# Mutating a minibinder against an FhaA N-terminal domain-containing protein

The target is an FhaA N-terminal domain-containing protein from Actinomycetes, or possibly one domain of it.

Target sequence: MSLPSEVQDRLACVANLLARPGQLDGVRIRCCAELLRTAVERSVARACGAENTDRPVHALLISLPSHVDADLAHDASQLWHALSRAIRHHGYELTPTVAELTGWHADTASVAASLRPTLTLSGNIDLT

Starting binder: SPNLTPRETREARLEETKRIVRRRIERLEREIRAAKRAGGDAARRARQLEQARDNLYDILRLL

All structures and binding outcomes below come from computation, and none has been measured.

## L62D

What happens when aspartate replaces Leu62 in the binder's second helix?

Prediction: A large loss. Leucine rests against target Asp9, Arg10 and Cys13, with a backbone hydrogen bond to that arginine. The variant cannot be placed reliably, but a short acid plausibly offers less packing and repels target Asp9.

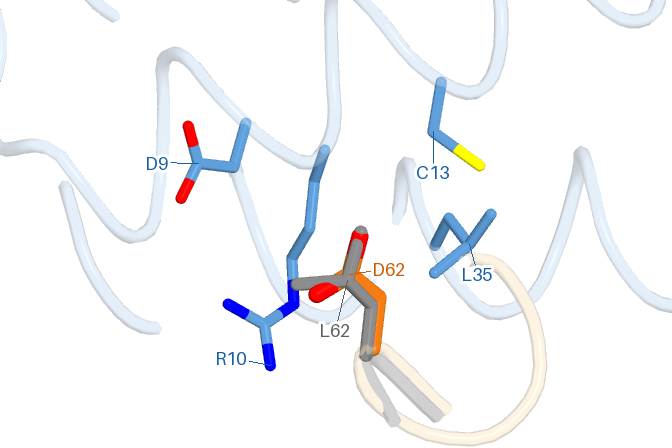
L62D laid onto the earlier design's pose, with the old side chain gray, the new one orange and target Asp9, Arg10, Cys13 and Leu35 blue. Here and below, any dashes link polar atoms that lie close in one sampled model; the description keeps to bonds found in a majority of the models.

## R13Y

How does tyrosine compare with Arg13 in the binder's first helix?

Prediction: Essentially no change. Arginine only grazes target Arg30, Glu34 and Ile87. Tyrosine lies against target Ile87 and Arg88 and makes a backbone hydrogen bond to Arg30, without evident benefit.

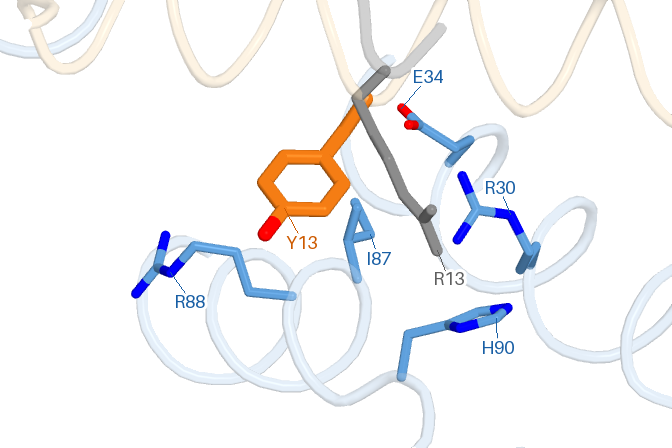
R13Y near target Arg30, Ile87 and Arg88.

## L63W

What does tryptophan do in place of the binder's terminal Leu63?

Prediction: The variant ranks worse. Tryptophan keeps leucine's contacts with target Cys31 and Leu35 and adds Glu34. Elsewhere, binder Ile20 trades target Val27 for Arg30, suggesting that the bulky ring shifts the fit.

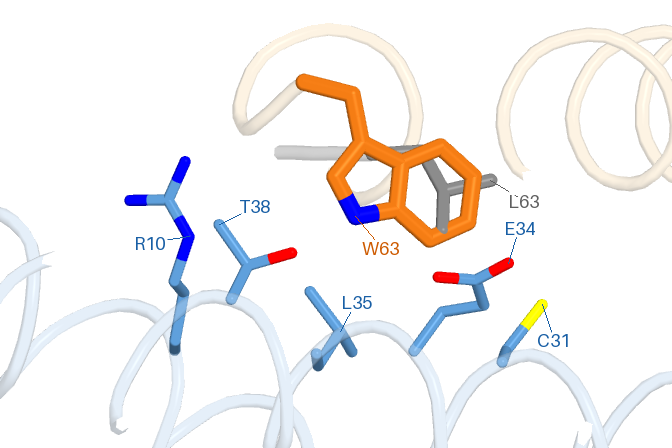
L63W beside target Cys31, Glu34 and Leu35.

## L62E

How does glutamate, one carbon longer than aspartate, fare at binder position 62?

Prediction: The effect is strongly negative. No reliable bound structure emerges to compare with leucine's fit against target Asp9, Arg10 and Cys13. Since both acids fare similarly, charge seems a likelier problem than reach.

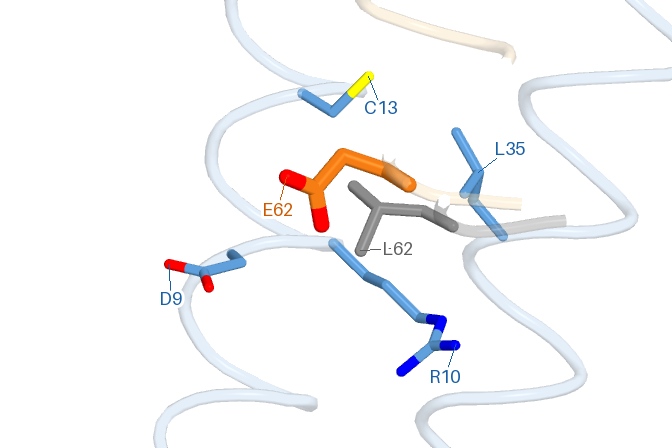
L62E with target Asp9, Arg10 and Cys13.

## L62M

Can methionine, another hydrophobic residue, stand in for binder Leu62?

Prediction: This mutation is predicted to weaken binding. Methionine retains leucine's contacts and also reaches target Leu35, so the contacts do not explain the loss. Its flexible chain may cost more to hold in place.

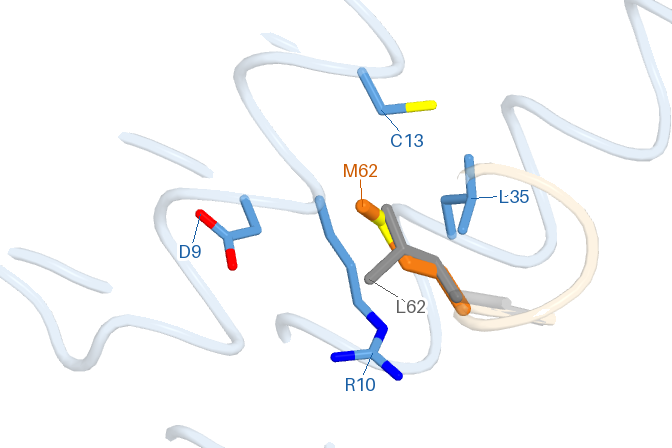
L62M among target Asp9, Arg10, Cys13 and Leu35.

## I59W

What if Ile59, in the binder's second helix, grows into tryptophan?

Prediction: A loss. Isoleucine sits against target Cys13, Leu17 and Cys31, whereas tryptophan gives up Cys13 and meets Arg28. The ring may be too large to settle into this patch.

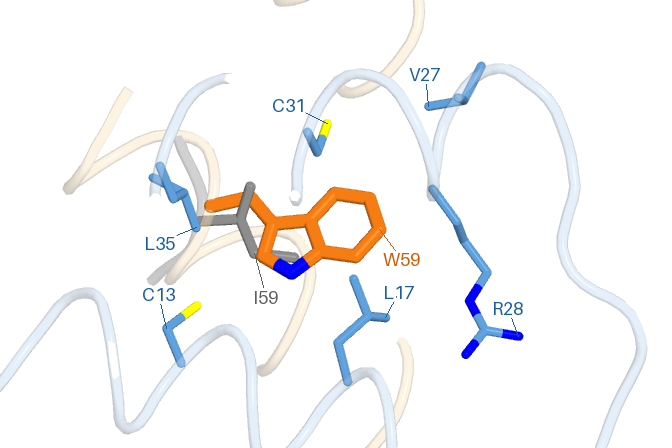
I59W near target Cys13, Leu17, Arg28 and Cys31.

## L62K

Does positively charged lysine suit binder position 62?

Prediction: It ranks worse than leucine. Lysine still touches target Asp9 and Cys13 and keeps the backbone hydrogen bond to target Arg10, but loses the packing against that arginine. Attraction to target Asp9 could explain why it costs less than the acids.

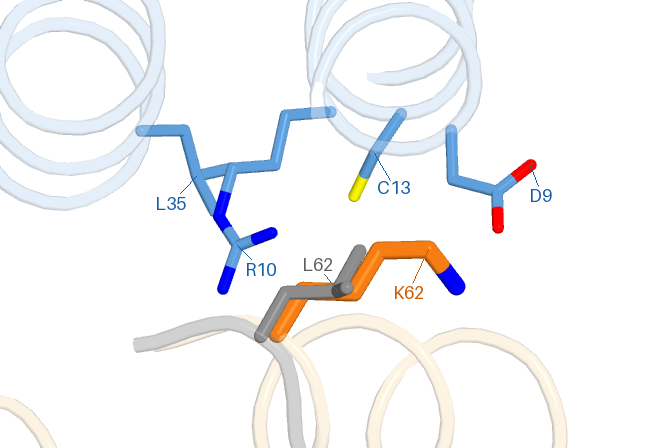
L62K beside target Asp9, Arg10 and Cys13.

## L63Y

How does tyrosine perform in place of binder Leu63?

Prediction: The predicted effect is negative. Tyrosine stays against target Leu35 but exchanges Cys31 for Glu34. Taken with tryptophan, this suggests that the site accommodates leucine more easily than a large aromatic ring.

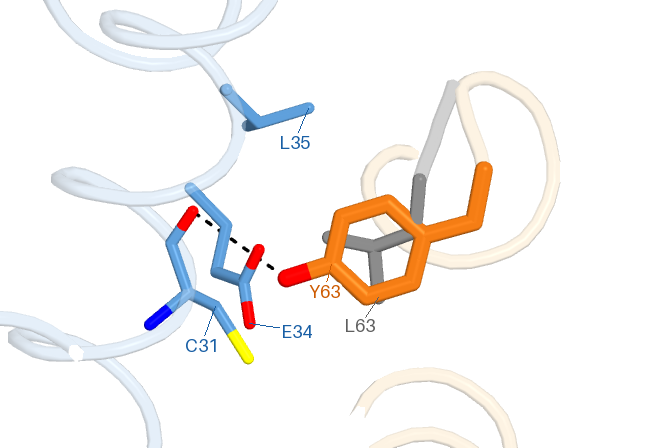
L63Y with target Cys31, Glu34 and Leu35.

## R13N

What follows from shortening binder Arg13 to a neutral asparagine?

Prediction: The variant ranks about level with the running best, still the starting design. A backbone hydrogen bond to target Arg30 replaces arginine's glancing contacts. As with tyrosine, that bond appears insufficient to matter.

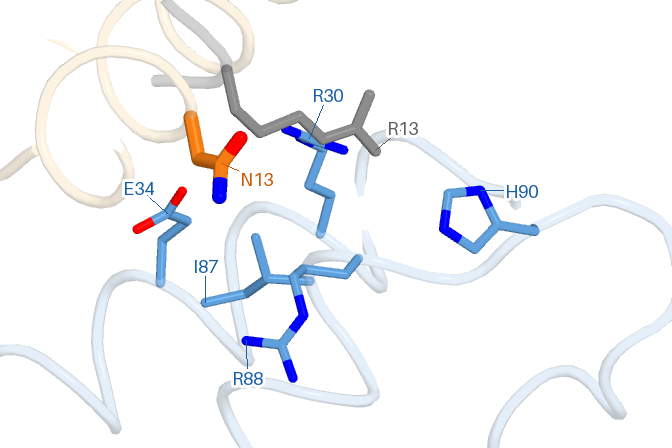
R13N near target Arg30, Glu34 and Ile87.

## R24L

What if leucine replaces Arg24 in the binder's first helix?

Prediction: The effect is neutral. Arginine forms a salt bridge with target Asp25 and leans on Val27, while leucine merely brushes Val27. The bridge seems dispensable, as charge pairs exposed to water often are.

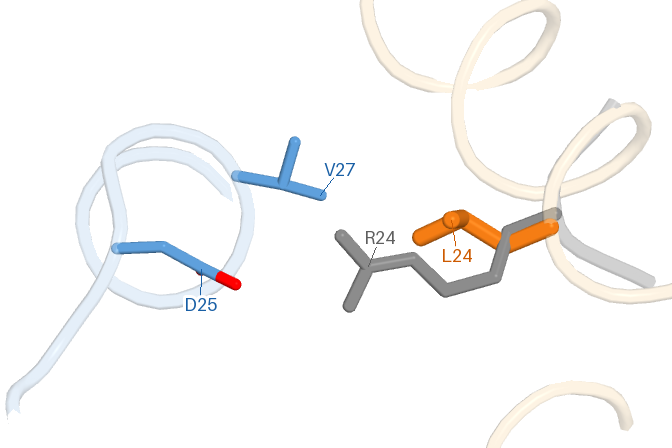
R24L beside target Asp25 and Val27.

## E16Q

Does it matter if Glu16, in the binder's first helix, becomes glutamine?

Prediction: The ranking hardly moves. Glutamate's salt bridge with target Arg30 gives way to a faint contact. Glutamine is similar in shape but uncharged, so the charge probably contributes little.

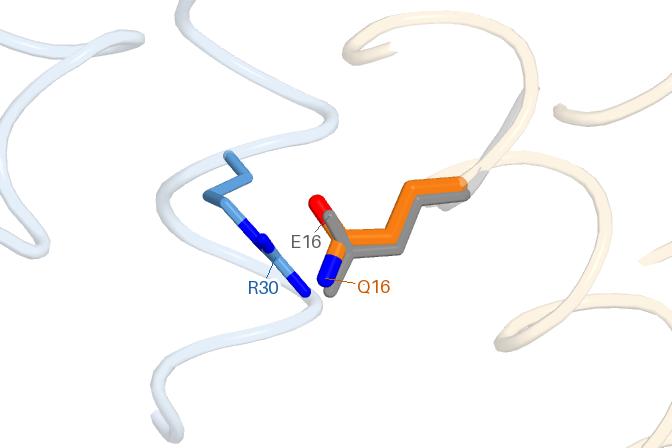
E16Q next to target Arg30.

## L14W

How does tryptophan fare in place of Leu14 in the binder's first helix?

Prediction: Binding is expected to weaken. Leucine scarcely reaches target Glu34, while tryptophan hydrogen-bonds to it and contacts target Thr38. However, binder Arg10 loses its salt bridge with target Glu41. That may outweigh the additions, even though this arginine also escapes the like charge of target Arg37.

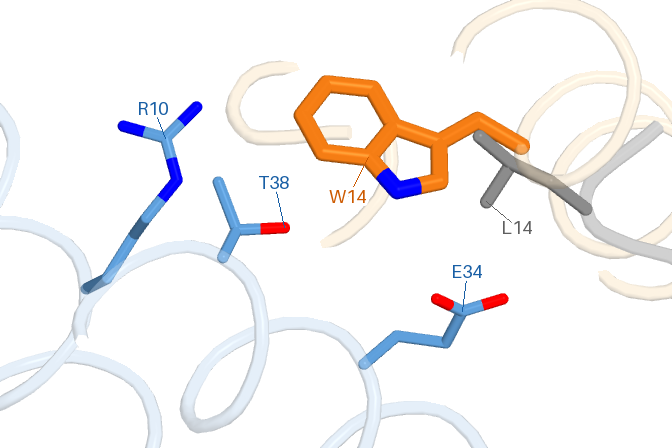
L14W with target Arg10, Glu34 and Thr38.

## E16Y

What does an aromatic side chain do at binder position 16?

Prediction: Neither a gain nor a loss. Tyrosine lies against target Arg30 where glutamate forms a salt bridge. With glutamine also tolerated, the position looks permissive. The starting design remains the running best.

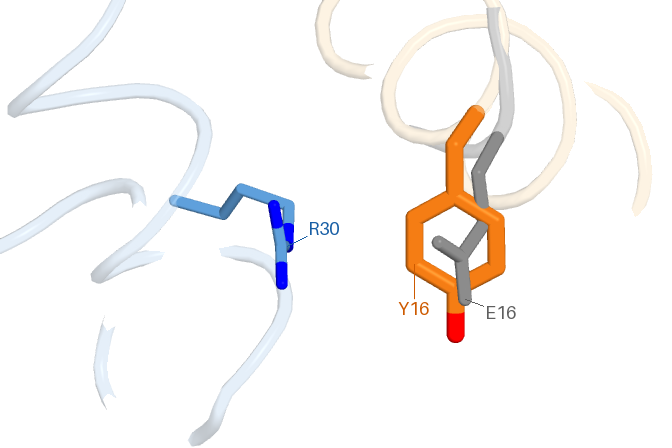
E16Y beside target Arg30.

## R24E

What happens when glutamate reverses the charge of binder Arg24?

Prediction: A gain, making this variant the running best. The local contacts do not explain it: the salt bridge with target Asp25 becomes a pairing of like charges, and packing against target Val27 disappears. Elsewhere, binder Leu56 meets target Arg28 and binder Leu63 meets target Glu34, so a shift in overall fit may be responsible.

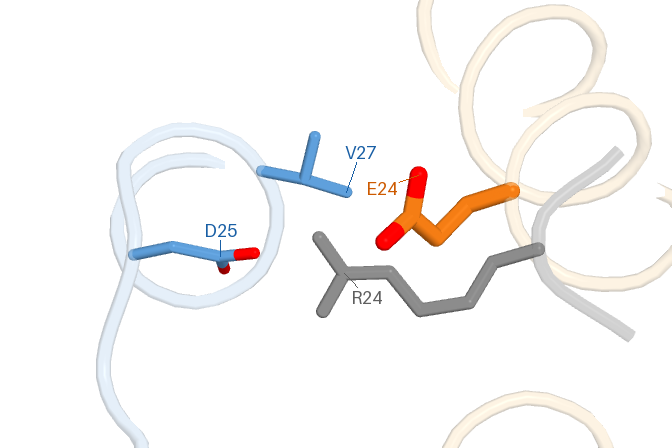
R24E near target Asp25 and Val27.

## R13E

With R24E in place, how does glutamate fare at binder position 13?

Prediction: The variant ranks better, and the mutation is kept. In the R24E design, binder Arg13 touches target Arg88 and sits near the like charge of target Arg30. Glutamate instead forms salt bridges with target Arg37 and Arg88, plus a backbone hydrogen bond to Arg30. Binder Arg10 also gains a salt bridge with target Glu34 and a hydrogen bond to target Thr38.

Tyrosine and asparagine make the backbone bond without benefit, which points to charge complementarity as the likely cause, although those variants lack R24E.

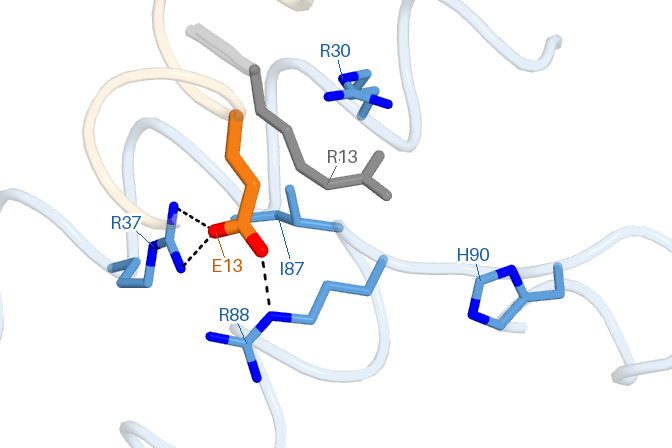
R13E among target Arg30, Arg37 and Arg88.

## I59A

What if binder Ile59 shrinks to alanine in the R13E/R24E design?

Prediction: The mutation is predicted to strengthen binding and is carried forward. Isoleucine here presses against target Leu17 and Cys31, which alanine only skims. Meanwhile, binder Val21, Glu24 and Ala52 gain contacts with target Cys31, Val27 and Arg20, respectively. Removing bulk may let both helices settle closer, consistent with the loss predicted for tryptophan.

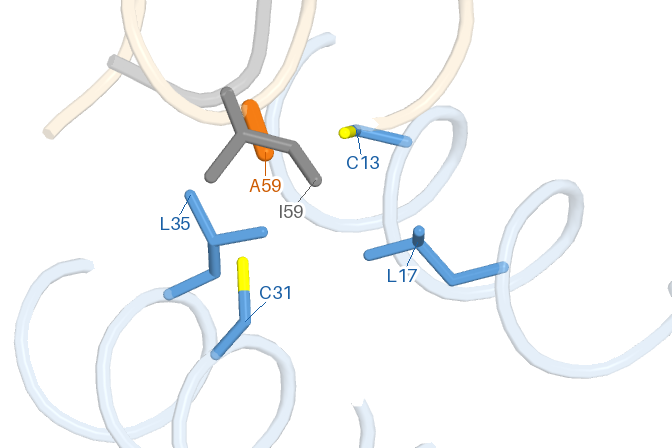
I59A with target Cys13, Leu17, Cys31 and Leu35.

## R13E/R24E/I59A

The best design overall combines these three mutations and ranks far better than the start, with a confidently modelled interface.

Final binder: SPNLTPRETREAELEETKRIVRREIERLEREIRAAKRAGGDAARRARQLEQARDNLYDALRLL

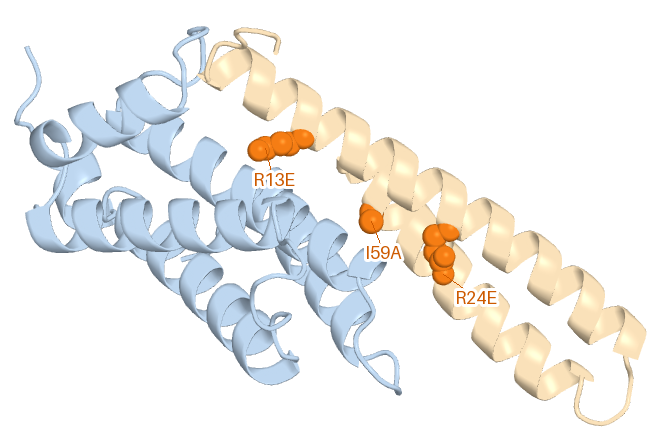
The final complex, with the target pale blue, the binder pale orange and the R13E/R24E/I59A side chains as orange spheres.

## What this target wants from a binder

At the binder's C-terminus, the predictions favor leucines: Leu62 against target Asp9, Arg10 and Cys13, and Leu63 against target Glu34 and Leu35. They also favor small alanine at binder position 59, and glutamate at 13 to pair with target Arg37 and Arg88. Glutamate is preferred at binder position 24 for less clear reasons, while 16 accepts glutamate, glutamine or tyrosine.

In the final model, binder Arg7 forms a salt bridge with target Asp54, and binder Arg10 with target Glu34 and Glu41. Binder Thr17 hydrogen-bonds to target Arg30 and Glu34, and binder Ile20 and Val21 add hydrophobic contact. No variant tests these positions.

The predictions argue against replacing binder Leu62, especially with an acid, and against large aromatic rings at binder positions 14, 59 and 63, even where they create new contacts.